Designing a minibinder for a PLAT domain-containing protein

The target is a PLAT domain-containing protein from an unclassified Rathayibacter.

Target sequence: METDRDVVAILSLNANADDDGGHVEATLARPALPTAITFECLGDGVIDLEIGSLSTAGGPTTRTTTTLEAIDCADGPHEIDPASLGEKPISTVEATASNADGDTAWFLTIHGDINAS

Starting binder sequence: NENYELFAADARFSGKKAKKINAVVLFVDPERGIVRLAISIDGKILSFEFPLDEFDAEDLKEELKELMLEALQ

Predicted structure:
Amino acid sequence: METDRDVVAILSLNANADDDGGHVEATLARPALPTAITFECLGDGVIDLEIGSLSTAGGPTTRTTTTLEAIDCADGPHEIDPASLGEKPISTVEATASNADGDTAWFLTIHGDINAS
Amino acid sequence: NENYELFAADARFSGKKAKKINAVVLFVDPERGIVRLAISIDGKILSFEFPLDEFDAEDLKEELKELMLEALQ
């Protein structure tokens, strides 16, 4: 309930067993400080995830990346530490899923504070 | 109207051949009181804007999951 009000982006892509899990990126409507991140994938397979961000807050452009391996889609939503996208407001977020062991669709939900910049 | 196109054009995906290729980017703009949604289906981007107080982002996410699941078949 409270998490729905702070959603600033949802990234999602279909994937199939012939390819990796795919790449999606988004430029946010406003810079946002990440406050919660969840990832989920449909089915009961396993997938790897790399998430990244760009921030220009406070000076030079900063890129942050975090890799999570062997995510079990059957476990339901996985919470990811929001610091995995950095501790400054971000302007872009991206996600790359790989090594999917079957057809799936995945969803990365980003919660954030758009007034932190 | 230009903000819609910029948001939708900022959604990028690559590297996957899926049956009914789908990518979804959704975000909430509380300052304007709206939810923006961009969906890529078969290379075409569709953009939608909904009043935030009329939509529940969690319900919308569940509907998107059903669409993406069906697209996998």

All structures, and all verdicts on whether binding rises, falls or holds, come from computation rather than measurement.

1. What does F7I/E31T do to the starting binder? It is predicted to leave binding about the same. Binder position 7 loses a faint contact with target T27, and T31 only grazes target R30, where E31 forms a salt bridge. That bridge seems dispensable here, and the starting design remains the current lead.

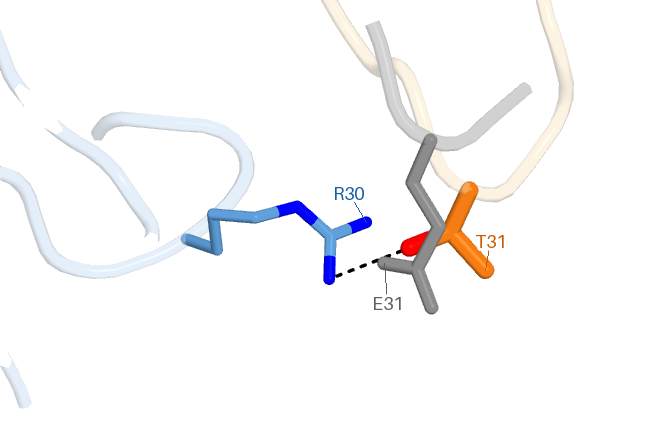
E31T is shown beside target R30, with the old side chain gray, the new one orange and the target residue blue. In every panel, a dashed line is a polar contact in that particular model; the description keeps to bonds found in a majority of the models.

2. How does A11G/A18L fare? No real change in binding is expected, so neither swap is kept. Glycine removes a slight contact with target E25, and binder loop position 18 has no lasting partner before or after. The binder shifts, and its M68 slips off target L13.

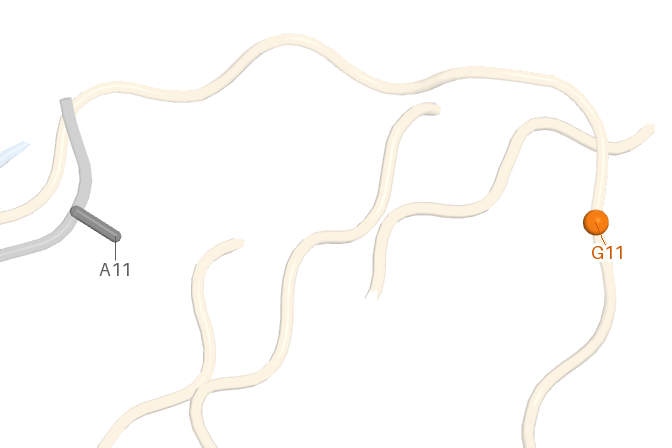
A11G is shown with the old binder laid onto the new pose and no target residue close enough to draw.

3. What comes of K61R/L64I/M68L in the binder's second helix? This mutant is predicted to bind worse and is dropped. In the current lead, K61 pairs with target E40, L64 brushes target F107, and M68 lies across target S12, L13, N14, A105 and F107. The mutant cannot be placed reliably, so its contacts are unknown. Branched leucine may fit that patch less well than flexible methionine, but no single swap can be blamed.

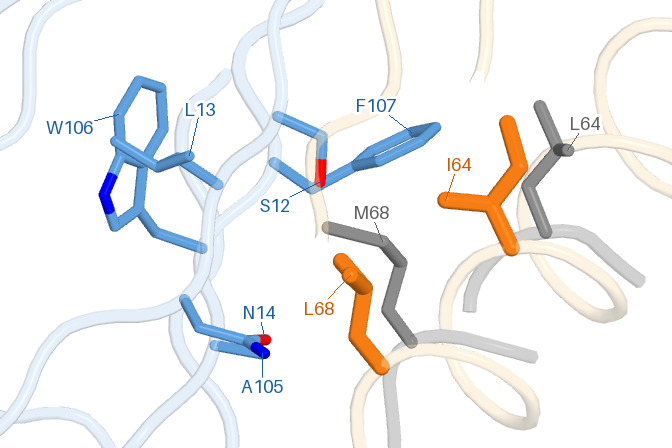
M68L and L64I are shown with target S12, L13, N14, A105, W106 and F107.

4. Does the loop swap K16P matter? It is expected neither to help nor to hurt, and is left behind. Lysine skims target D19 and D20, while proline skims only D19. Elsewhere, binder I21 and L26 gain contacts with target L13 and V7, respectively, to no evident benefit.

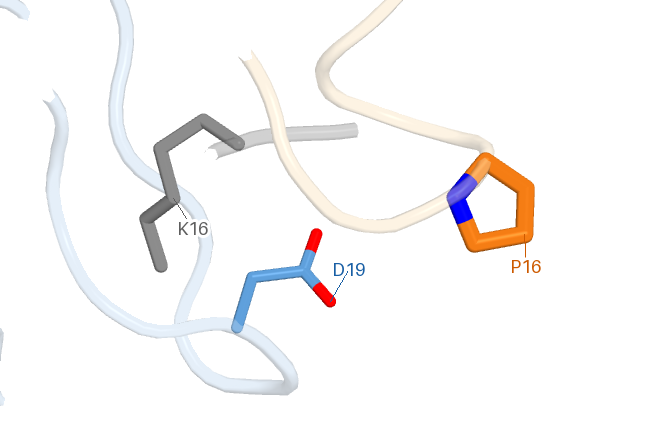
K16P is shown near target D19, with the old binder laid onto the new pose.

5. What about E58F/L72I? The complex is predicted to be about as stable, so the current lead stands. Binder position 58 has no settled target contact with either side chain. I72 keeps leucine's contacts with target N14, D103 and T104 but loses target A105.

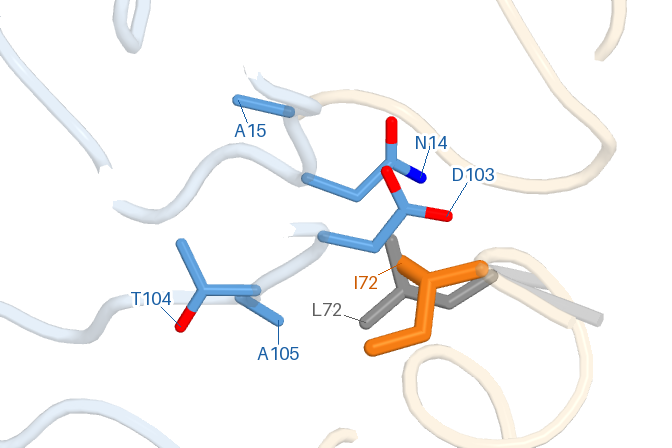
L72I is shown with target N14, A15, D103, T104 and A105.

6. What happens when D10R reverses a charge in the binder's first helix? The swap is predicted to stabilize the complex, and the mutant becomes the current lead. D10 rests against target T27, whereas R10 has no lasting partner. The binder shifts, bringing its F55 onto target V7 and breaking the bridge from its E31 to target R30. These contacts do not readily explain the gain.

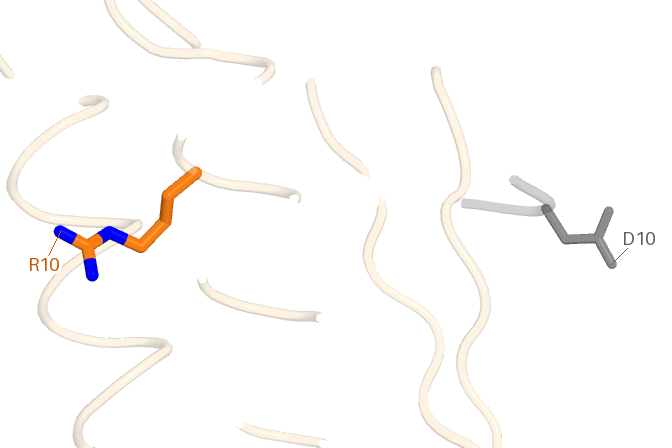
D10R is shown with the old binder overlaid on the new pose and no target residue within drawing range.

7. How does F27L/E31D compare? It is predicted to bind better, and both swaps carry forward. In the current lead, F27 only grazes target R5, V7, V8, A29 and I114, while the smaller leucine settles against target L28. D31 restores the salt bridge to target R30. Backbone hydrogen bonds also form from binder N22 and V28 to target N14 and V8, respectively, and V28 meets target V7. The binder strand may now pair more closely with the target's, though neither swap can claim that alone.

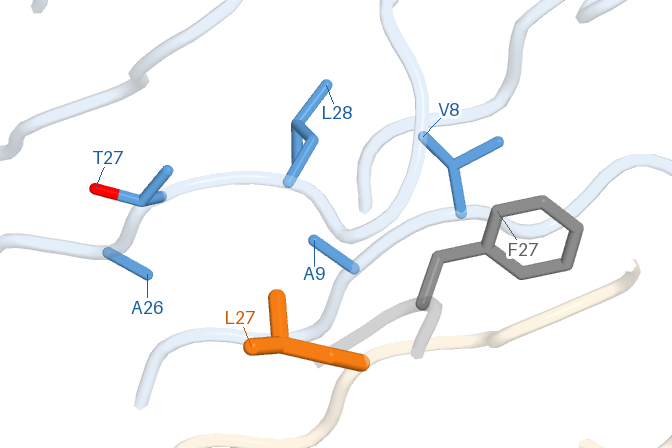
F27L is shown with target V8, A9, A26, T27 and L28, the old binder laid onto the new pose.

8. Does I21M make a difference? Predicted binding barely moves, and isoleucine stays. Both residues make a hydrogen bond to target N14 through their backbone, which may be why the side chain matters little. Binder P30 and A57 lose their packing against target R30 and D4 without apparent cost.

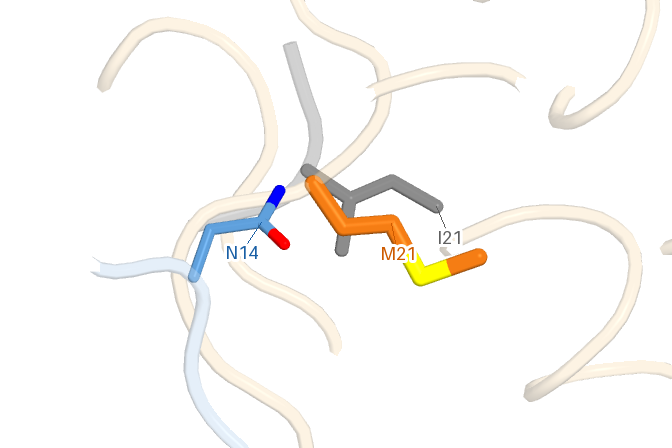
I21M is shown beside target N14.

9. What does N22K do on the binder's first strand? It is expected to help, and it joins the current lead. Lysine keeps asparagine's backbone pairing with target N14, adds another hydrogen bond to that residue's backbone, lies against target L13 and forms a salt bridge with target D19. Its greasy stem and positive tip likely suit this mix of nonpolar and acidic neighbors, outweighing the contacts lost by binder P30 with target R30 and binder L72 with target N14.

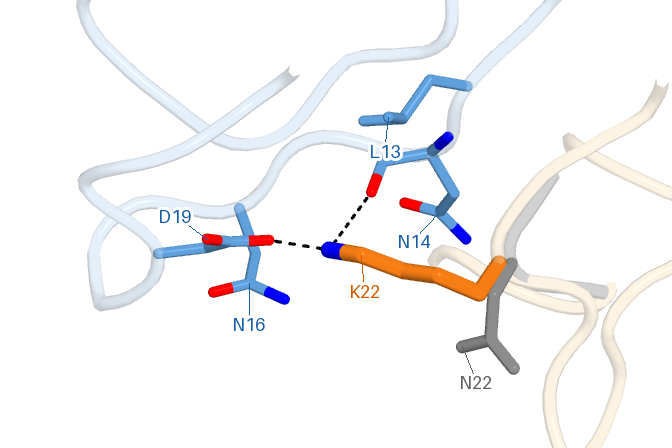
N22K is shown with target L13, N14, N16 and D19.

10. How does the complex respond to D56R? Its stability is predicted to stay level, so the swap is not kept. Binder D56 sits near the like charge of target D4. Arginine removes that pairing but hardly reaches D4, and no salt bridge forms.

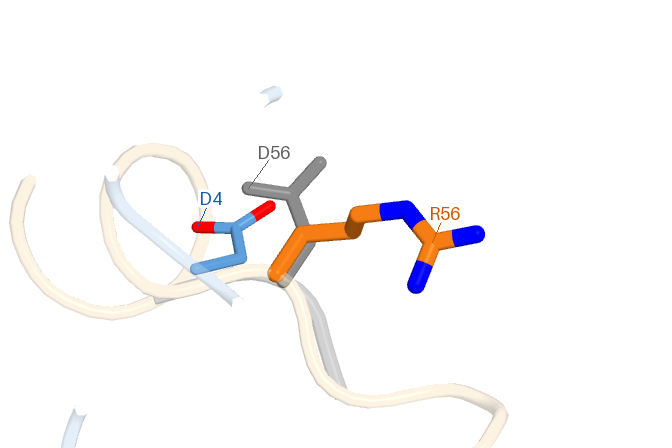
D56R is shown near target D4.

11. What follows from D59N/L72M? The mutant is predicted to bind much like the current lead, which stays. Binder position 59 has no steady partner either way. M72 adds target L42 and A105 to leucine's contacts with target D103 and T104. Perhaps offsetting this, binder A57 loses its hydrogen bond to target D4, and binder K65 leaves target L42.

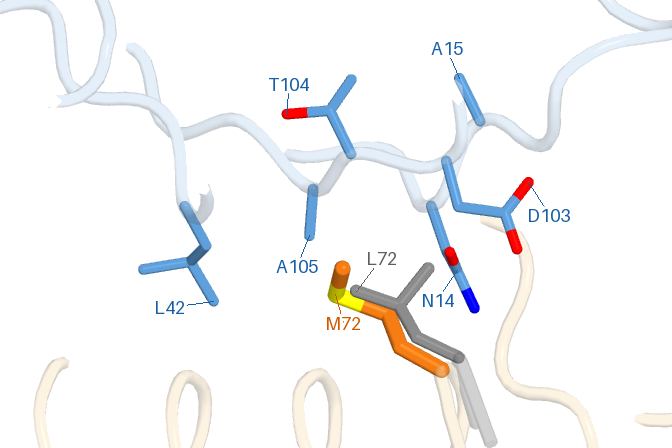
L72M is shown with target N14, A15, L42, D103, T104 and A105.

12. What is the effect of L26M/D31A/K65Q? Together these swaps are predicted to destabilize the complex, and they are discarded. M26 retains leucine's backbone pairing and packing with target I10. However, A31 cannot form the salt bridge to target R30, and Q65 trades the bridge to target E40 for a hydrogen bond, keeping target F107 but leaving L42. Binder V25, L27 and F55 also each lose a contact, although L27 gains another. Removing two charge pairs at once is a plausible cause, but the swaps are not tested separately.

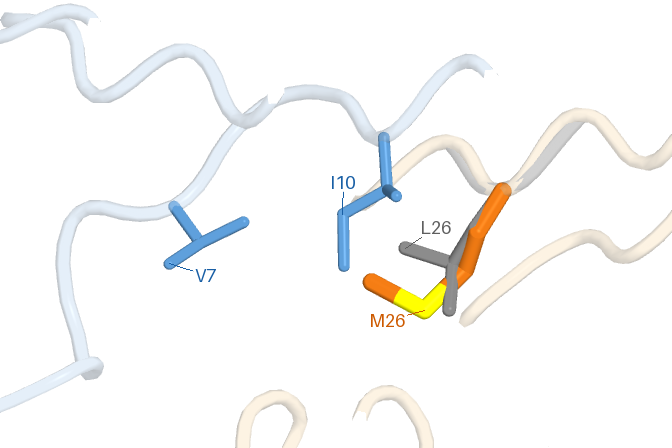
L26M is shown with target V7 and I10.

13. Does L69R alter binding? Little change is predicted, and the current lead is retained. Arginine rests against target L42 as leucine does, presumably through its hydrocarbon stem. Binder A57 moves from target D4 to target V7, which binder F55 leaves.

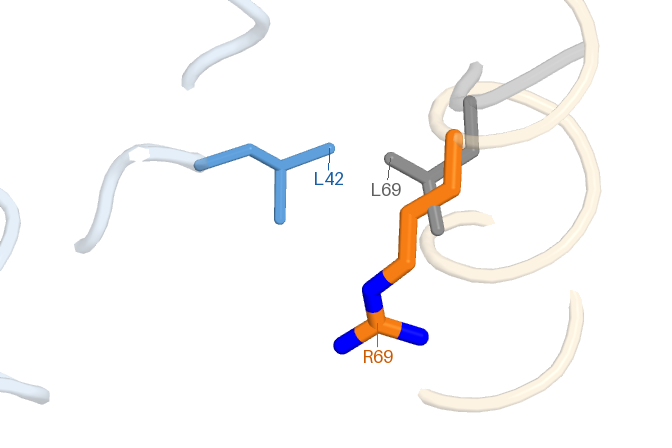
L69R is shown beside target L42.

14. Where does D56Y/E58G leave the design? It is expected to bind about equally well, and neither swap is adopted. Tyrosine replaces the like-charge pairing with packing against target D4 and R5, plus a hydrogen bond to the R5 backbone. Glycine gives up a faint contact with target D4. Binder K61 gains a salt bridge to that aspartate while binder A57 loses its hold there, so gains and losses may cancel.

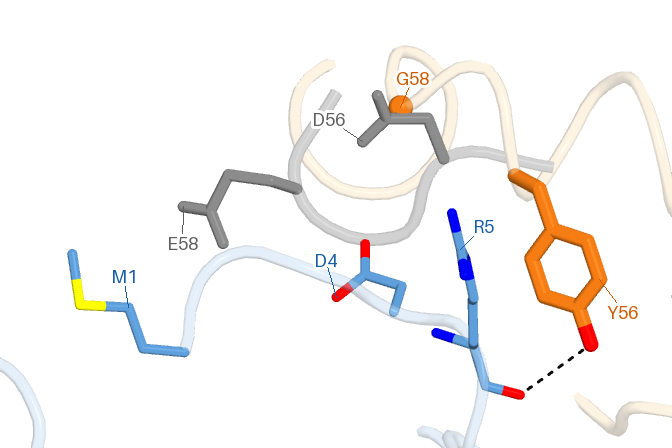
D56Y and E58G are shown with target M1, D4 and R5.

15. What does lengthening a side chain with D53E do? The swap is predicted to be neutral and is set aside. Neither acid at this binder loop position makes lasting contact with the target.

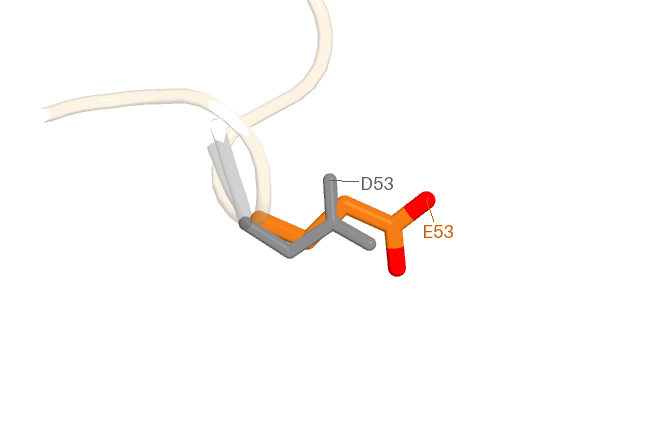
D53E is shown with no target residue near enough to draw.

16. And an aromatic ring, with L72F? Binding is expected to hold steady, so leucine remains. Phenylalanine keeps target D103 and T104 and adds target N14, but binder M68 loses contact with target F107. The extra bulk seems merely to redistribute the packing.

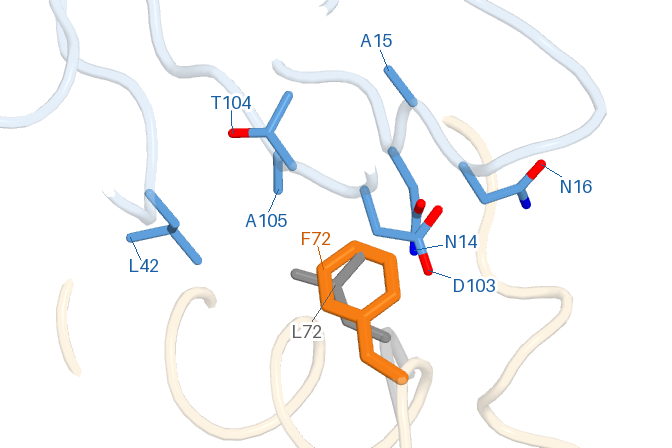
L72F is shown with target N14, A15, N16, L42, D103, T104 and A105.

17. How does L27V/K61L/L69R turn out? This mutant is predicted to bind better and becomes the current lead. Binder position 27 moves from target T27 and L28 to L28 and A29, while binder V25 trades target L11 for A26. L61 gives up lysine's contacts with target I10, E40 and T109, including a salt bridge, to lie against target F107. R69 keeps the contact with target L42. Since L69R alone looks neutral, the gain probably comes from nonpolar fit at position 27, 61 or both.

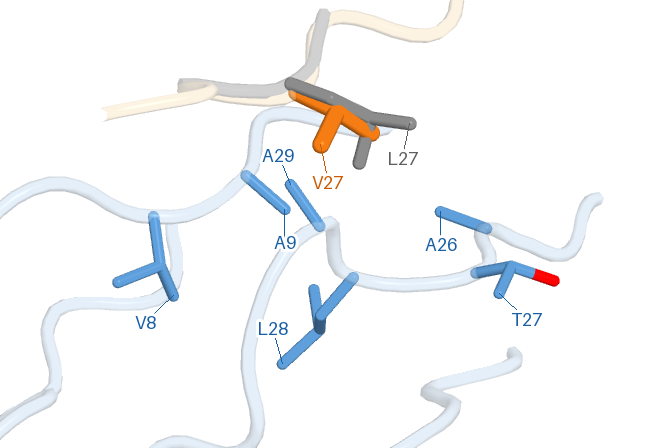
L27V is shown with target V8, A9, A26, T27, L28 and A29.

18. What does D53E/D56Y bring? No appreciable change in stability is predicted, and the current lead stands. Binder position 53 still has no steady partner, and Y56 only brushes target D4, where aspartate sets like charges close together. Binder L72 gains a contact with target L42.

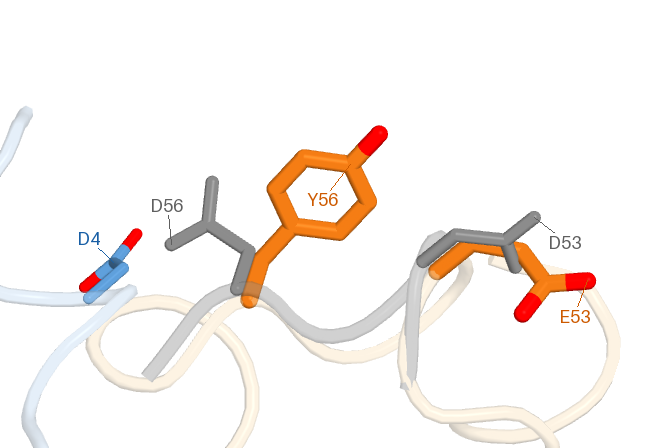
D56Y and D53E are shown with target D4.

The best design overall is mutant 17, which carries D10R/N22K/F27V/E31D/K61L/L69R relative to the start. It is predicted to bind far better than the starting binder, and its interface is modelled with confidence.

Final binder sequence: NENYELFAARARFSGKKAKKIKAVVLVVDPDRGIVRLAISIDGKILSFEFPLDEFDAEDLLEELKELMREALQ

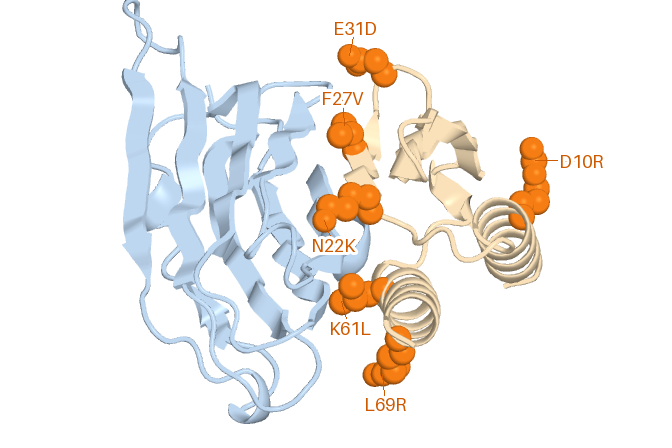
The final complex is shown with the target pale blue, the binder pale orange and the side chains that differ from the start as orange spheres.

The predictions favor a binder strand whose positions 22, 24, 26 and 28 pair backbone to backbone with target N14, S12, I10 and V8. Modest nonpolar side chains suit its middle, with valine or leucine at 27 appearing in the improved designs. Complementary charges flank it: lysine at 22 for target D19, and aspartate at 31 for target R30. Arginine at binder position 10 is also favored, for unclear reasons.

On the binder's second helix, the favored arrangement puts nonpolar L61, L64 and M68 around target F107, with K65 bridging to target E40. Position 69 accepts leucine or arginine, and 72 tolerates several hydrophobic side chains. The swaps tried at 53, 56, 58 and 59 offer no predicted gain. The combinations to avoid are K61R/L64I/M68L, which alters the helix face over target F107, and L26M/D31A/K65Q, which removes the salt bridges to target R30 and E40 together.